Researcher: The target is the bacterial addiction module toxin RelE: MESTFDNSEKESFKYEYVELENGNIPFIKFLDSLSIIEKAEIIAAIDELLNWLNKNEIPPQNISKHLMNGIFELRVKHFNRITRSFYFYSIGKIIIFTHGFIKKTNKIDRKEIEKAIRYKNIYLKRIHNEN

The starting design is an 86-residue minibinder: DILKELAKVVKELMDKTKNKKLKKLLAELKSLISKVRKNGKEDDDDSKRELRKIIRKIIKALVKNDGDENEEYLEQFLDFLEKLNQ

Structure prediction before any mutation:
């Protein structure tokens, strides 16, 4: 009877990145532009987010919030500034990070949301063509 | 051999840290490294995913705790995380 992995290990959420047609990965470029501490803080926040998702619980809004059109934000407070990382859900318990940026104000960044929607569409077109 | 190098870093940090939660995570990672290597699963996607999961928890523990040497270990664990993501 082979049921050990099916019973005890539901497929855990994982994360991936949008890769643009030219090979650039905006989220990696964003992470590489940050200090080692700030990059580690974002990785830690992603782990916390995945822990909430794996429990089938809604993450607290100070960690993650739905914005619009299926775009969600992961908010991270660093020592001197705030970063926001935008992501969306894909099939198979995967969240896909589109990009990140340094938040200058508390106002909604409409242009950043529009960028995330464009990157989401690029990702969805790519996985459709691979099928 | 990336797992051999990771094991060296894990042992070094285990010997230095006084943080009990971090020690527990490092022991879990040490045990998983040994299991993966013994079973020849170094290239297995599920094994890499489990290794990355524990490494992320270690990074989180290092970020939350004050330590003079934490940035050096953060850099090393971030590098291992990236190498295991390929």
């Amino acid at each position: 009877m082979e049921s050990t992995f099916d019973n005890s290990e539901k497929e855990s959420f994982k994360y991936e990145y949008v890769e643009l047609e030219n090979g650039n990965i905006p989220f990696i470029k964003f992470l590489d532009s940050l200090s080692i501490i700030e990059k580690a803080e974002i990785i830690a926040a992603i782990d916390e987010l995945l822990n909430w998702l794996n429990k089938n619980e809604i993450p607290p809004q100070n960690i993650s919030k739905h914005l619009m059109n299926g775009i969600f934000e992961l908010r991270v407070k660093h020592f001197n500034r705030i970063t926001r990382s935008f992501y969306f859900y894909s099939i198979g318990k995967i969240i896909i990070f589109t990009h990140g940026f340094i938040k200058k104000t508390n106002k909604i960044d409409r242009k950043e949301i529009e960028k995330a929607i464009r990157y989401k569409n690029i990702y969805l077109k790519r996985i459709h063509n691979e099928n | 051999d990336i797992l051999k190098e990771l094991a060296k870093v894990v042992k070094e940090l285990m010997d230095k840290t006084k943080n009990k939660k971090l020690k527990k995570l490092l022991a879990e990672l040490k045990s998983l490294i040994s299991k993966v290597r013994k079973n020849g699963k170094e290239d297995d996607d599920d094994s890499k995913r489990e290794l990355r999961k524990i490494i992320r928890k270690i990074i989180k523990a290092l970020v939350k705790n004050d330590g003079d040497e934490n940035e050096e270990y953060l850099e090393q664990f971030l590098d291992f995380l990236e190498k295991l993501n390929q």

How does it sit?

Modeller: Every structure and binding effect here is predicted, and none is measured. Binder helices 3 and 4 lie against the target helix carrying I36, A40 and I43. The binder's I59, V63, L74, L78 and L81 cover this nonpolar patch, while its R56 and K60 form salt bridges with target D47, and K60 also with target E48.

Researcher: The first candidate is N70->Q in helix 4, where the asparagine has no steady target contact. Should it bind worse than the starting design?

Modeller: No, it is predicted to bind better and becomes the current lead. Q70 just grazes target I37. The extra reach may help, though so faint a contact explains little.

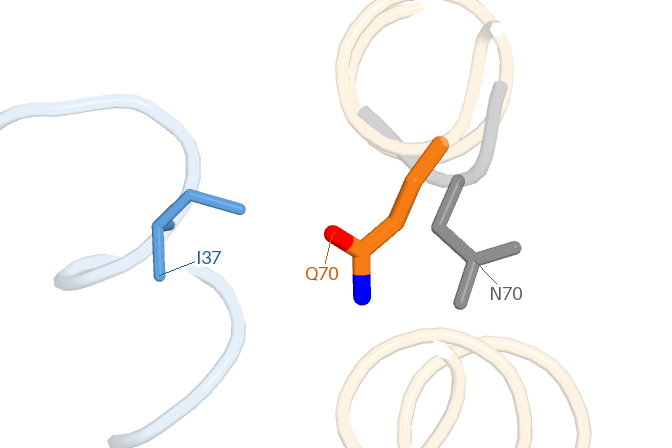
N70->Q near target I37, with the old side chain gray, the new one orange and target residues blue. Throughout, dashed lines are the polar contacts of just the one model drawn; some don't hold up in repeat predictions, and the text doesn't count them.

Researcher: Binder N85, in the terminal loop, brushes target Y17. Does N85->Y undermine what the current lead does well?

Modeller: No, it keeps pace in the predictions, so the lead stays unchanged. Y85 rests against target Y17 and hydrogen-bonds to its backbone, but those added contacts bring no clear gain.

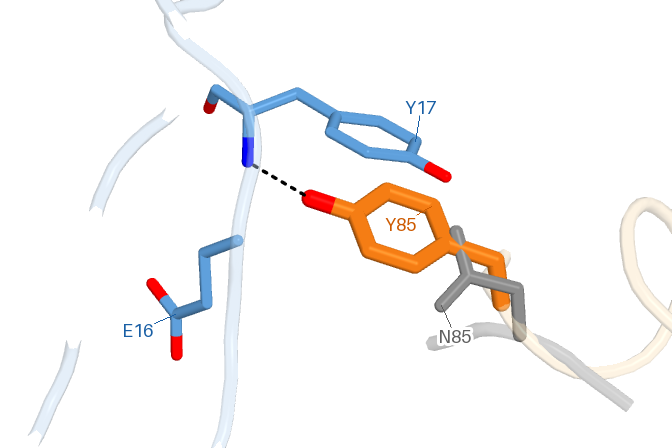
N85->Y with target E16 and Y17.

Researcher: Binder L78, in helix 4, lies against target K39, A40 and I43. Claim: L78->V makes a better binder. Agree or disagree?

Modeller: Disagree; predicted binding is far worse. Valine loses target K39 and the binder shifts, taking its R56 and I59 off target I43 and breaking its K60 bridge to target D47. Leucine's length probably helps seat both helices.

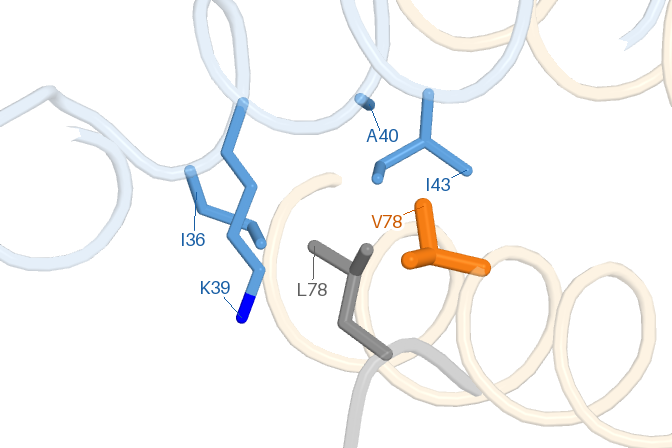
L78->V with target I36, K39, A40 and I43.

Researcher: Binder V63, in helix 3, touches target A40 and E41. Does V63->I reduce the hold on the target?

Modeller: Yes, the modelled hold is reduced. Isoleucine keeps both partners, but the binder moves, gaining some contacts while losing packing on target I37 and I43. The extra carbon may crowd a close fit.

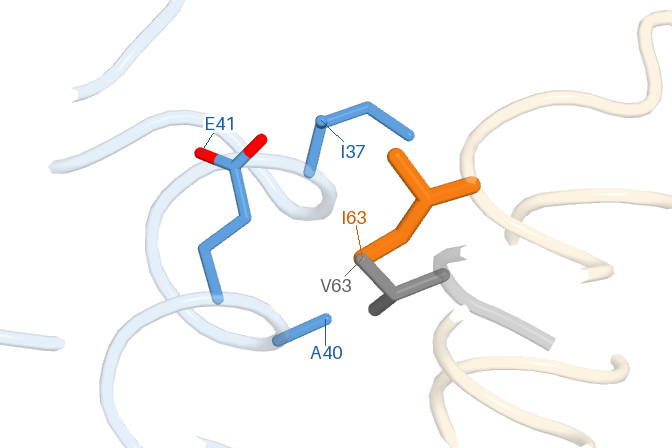
V63->I with target I37, A40 and E41.

Researcher: Binder L81, in helix 4, rests on target I43. Is binding lower or higher after L81->E?

Modeller: Lower, by prediction. E81 hydrogen-bonds to target Y15 but gives up target I43. That bond probably cannot repay the lost nonpolar packing.

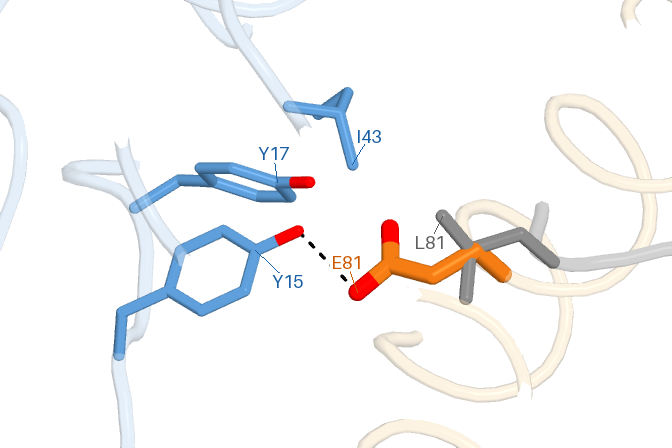
L81->E with target Y15, Y17 and I43.

Researcher: Binder Q70 grazes target I37, and binder L78 covers target K39, A40 and I43. Weaker or stronger with Q70->N and L78->F together?

Modeller: Much weaker in the predictions, with no reliable placement of the binder. The ring may be too bulky, but this candidate also undoes the earlier gain at position 70, so the blame cannot be assigned to one replacement.

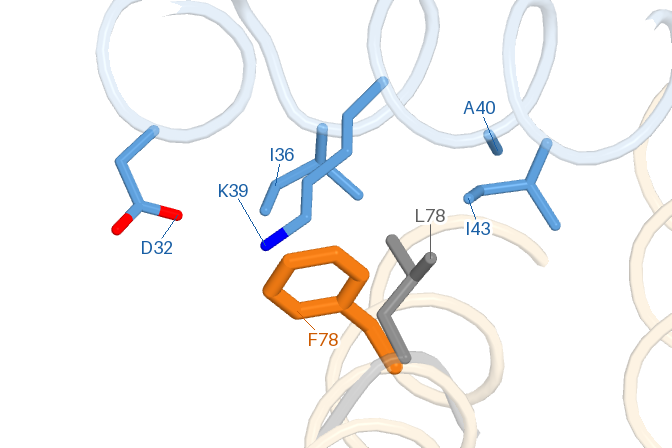
L78->F laid onto the earlier design's pose, with target D32, I36, K39, A40 and I43.

Researcher: Binder E75, in helix 4, touches target I36, beside the patch under binder L78. Should E75->F with L78->Y bind worse than the current lead?

Modeller: Yes, it is expected to bind far worse. No trustworthy pose emerges, so the new contacts are unknown. Two aromatic rings may overcrowd this face, though neither is tested alone.

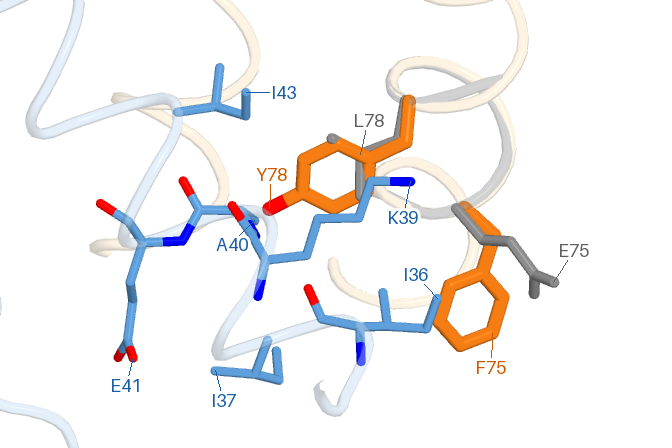
E75->F and L78->Y laid onto the earlier design's pose, with target residues including I36, K39, A40 and I43.

Researcher: Back to binder L81, which sits on target I43. Does L81->I undermine the current lead?

Modeller: Yes, it severely undermines predicted binding. Isoleucine hardly reaches target I43. It is as large as leucine but branches nearer the backbone, so shape seems to matter as well as hydrophobicity.

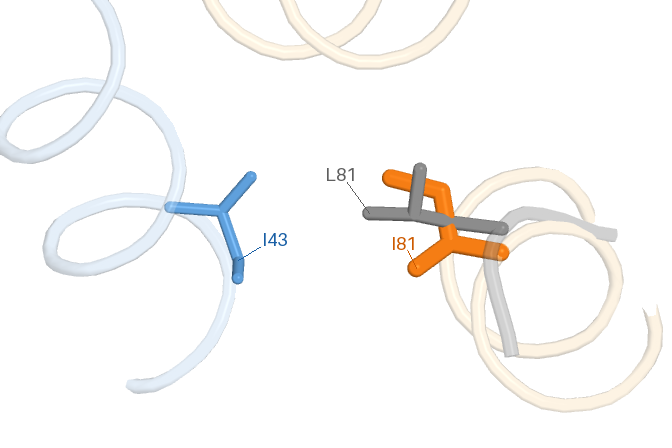
L81->I with target I43.

Researcher: In binder helix 3, E50 has no steady target contact, while V63 meets target A40 and E41. Claim: E50->D with V63->A improves binding. Agree or disagree?

Modeller: Disagree; computed binding is far worse. D50 stays out of contact, and A63 only skims target I37 and E41. The binder shifts, losing packing on target I43 and a bridge to target D47. Alanine may underfill the site, but aspartate also favors helices less, and the effects are not separated.

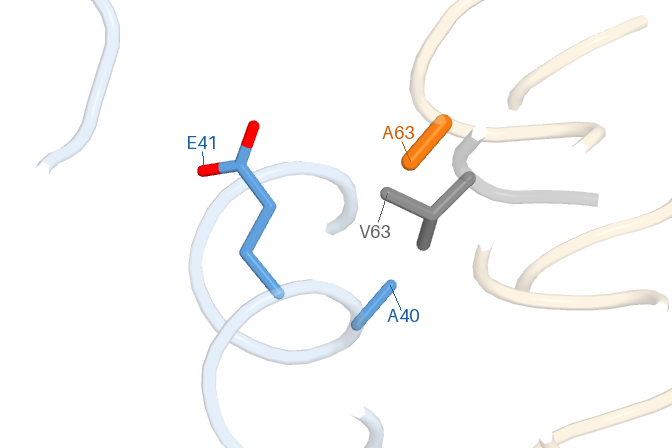
V63->A with target A40 and E41.

Researcher: Binder R49, in helix 3, lightly touches target K14, as binder N85 does target Y17. Does R49->Q with N85->Y reduce the hold?

Modeller: No, the predicted hold becomes firmer, and both join Q70 in the current lead. Q49 packs against target K14, Y85 again packs and hydrogen-bonds with target Y17, and binder E82 gains a salt bridge to target K39. Since N85->Y alone is about neutral, removing a positive charge beside target K14 probably helps, either independently or together with the tyrosine.

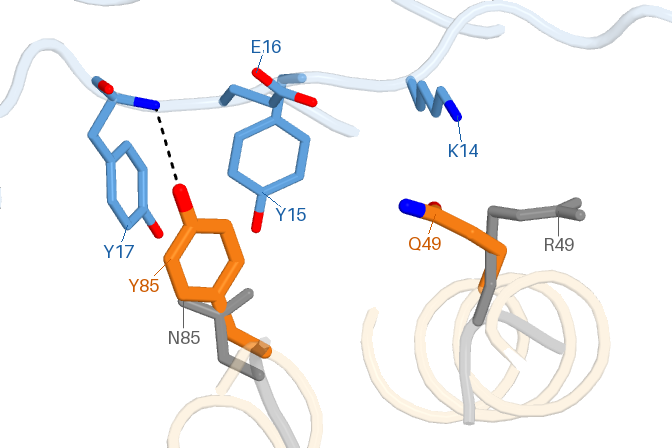
R49->Q and N85->Y with target K14, Y15, E16 and Y17.

Researcher: Binder R56, in helix 3, lies along target Y15, I43 and D47, forming a salt bridge with the last. Is binding lower or higher after R56->D?

Modeller: Far lower, as modelled, and the binder has no dependable pose. Aspartate is probably too short for that packing and would face target D47 with a like charge.

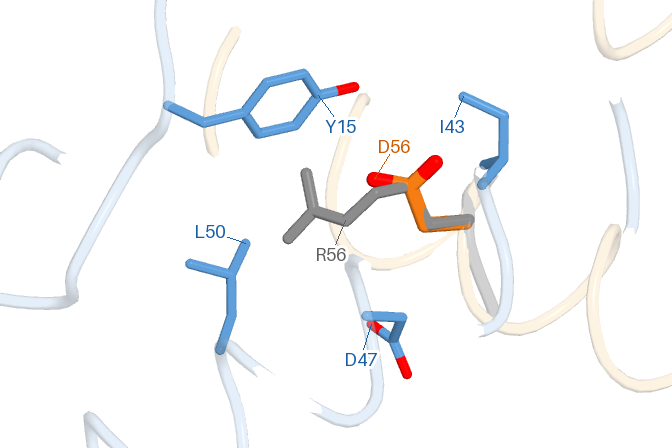
R56->D laid onto the earlier design's pose, with target Y15, I43, D47 and L50.

Researcher: Binder E75 leans on target I36. Weaker or stronger with E75->A?

Modeller: Stronger, by prediction, so A75 enters the current lead. Alanine still touches target I36. It likely helps by removing a charge beside a nonpolar side chain, and it suits a helix well.

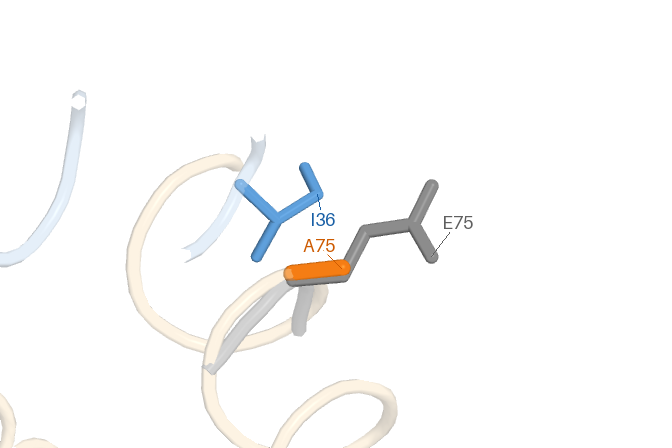
E75->A with target I36.

Researcher: Binder L78 still contacts target K39, A40 and I43. Should L78->V, in this new background, bind worse than the current lead?

Modeller: Yes, again far worse in the predictions. Valine loses target K39 and the pose changes. Binder helix 3 gives up contacts with target K14 and Y15 for others with target A44, D47 and N51, apparently a poor exchange.

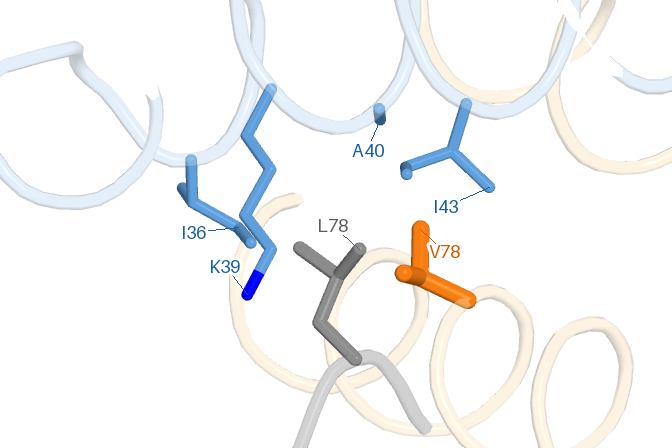
L78->V with target I36, K39, A40 and I43.

Researcher: Binder D43 is in a loop without steady target contact, and binder L81 meets target I43. Does D43->K with L81->M undermine the current lead?

Modeller: Yes, modelled binding suffers. Binder K43 finds no steady partner, while M81 packs against target D47 instead of I43, and the shifted binder loses contacts with target K14 and Y15. That fits the other losses at position 81, though the loop's charge reversal may contribute.

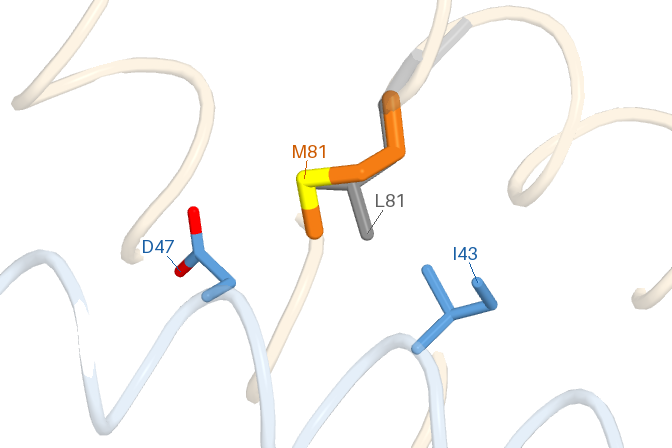
L81->M with target I43 and D47, the old binder laid onto the new pose.

Researcher: In binder helix 4, K83 has no lasting target contact, while L78 spans target K39, A40 and I43. Claim: L78->V with K83->R binds better. Agree or disagree?

Modeller: Disagree; it is predicted to bind worse. Valine again loses target K39, and the binder shifts, dropping contacts with target K14 and Y15. The setback is smaller than with valine alone, but R83 makes no steady target contact, so the reason is unclear.

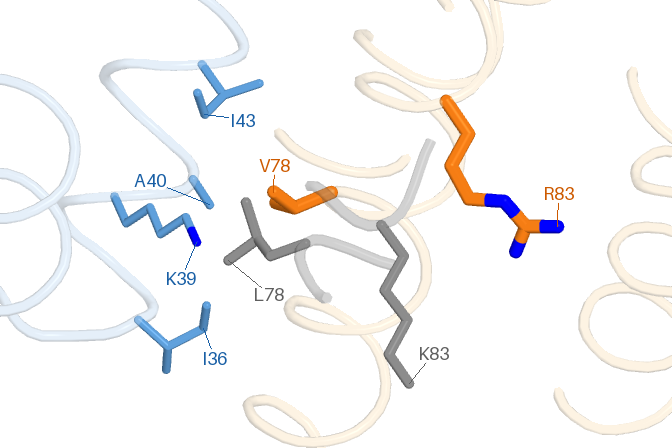
L78->V and K83->R with target I36, K39, A40 and I43.

Researcher: Binder E71, in helix 4, rests against target I37. Does E71->Q reduce the hold?

Modeller: Yes, the computed hold is reduced. Q71 still touches target I37, so the contacts do not explain the loss, though the negative charge may matter.

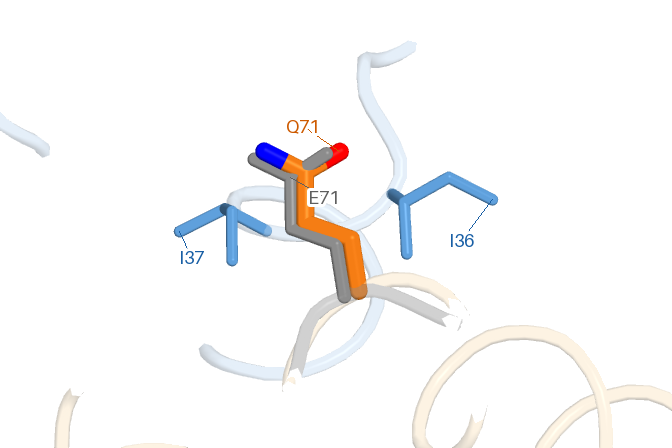
E71->Q with target I36 and I37.

Researcher: Which design comes out best overall?

Modeller: The one carrying R49->Q, N70->Q, E75->A and N85->Y, predicted to bind far better than the start, with a confidently modelled interface: DILKELAKVVKELMDKTKNKKLKKLLAELKSLISKVRKNGKEDDDDSKQELRKIIRKIIKALVKNDGDEQEEYLAQFLDFLEKLYQ

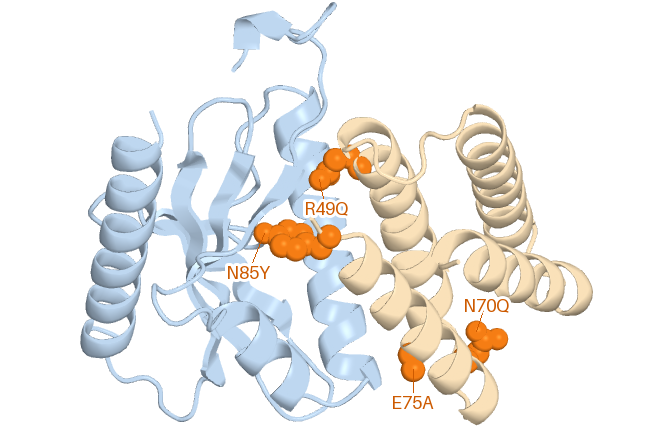
The final complex, with the target pale blue, the binder pale orange and side chains that differ from the start as orange spheres.

Researcher: What does this target want from a binder?

Modeller: The predictions favor closely fitted nonpolar side chains over target A40 and I43. That means leucine at binder positions 78 and 81 and valine at 63, alongside I59 and L74, which are never varied. They also favor a long positive side chain at binder 56, facing target D47. Binder K57 and K60 bridge to that acidic patch too, though their importance is untested.

Around this core, the favored binder has alanine at 75 against target I36, glutamine at 70 and glutamate at 71. It pairs a neutral glutamine at 49, beside target K14, with tyrosine at 85, which adds no clear benefit alone.

The predictions argue against an acid at binder 56 or 81, valine at 78, and isoleucine at 63 or 81. Aromatics at 75 and 78, alanine at 63 and methionine at 81 also look unfavorable, although each appears only alongside another replacement.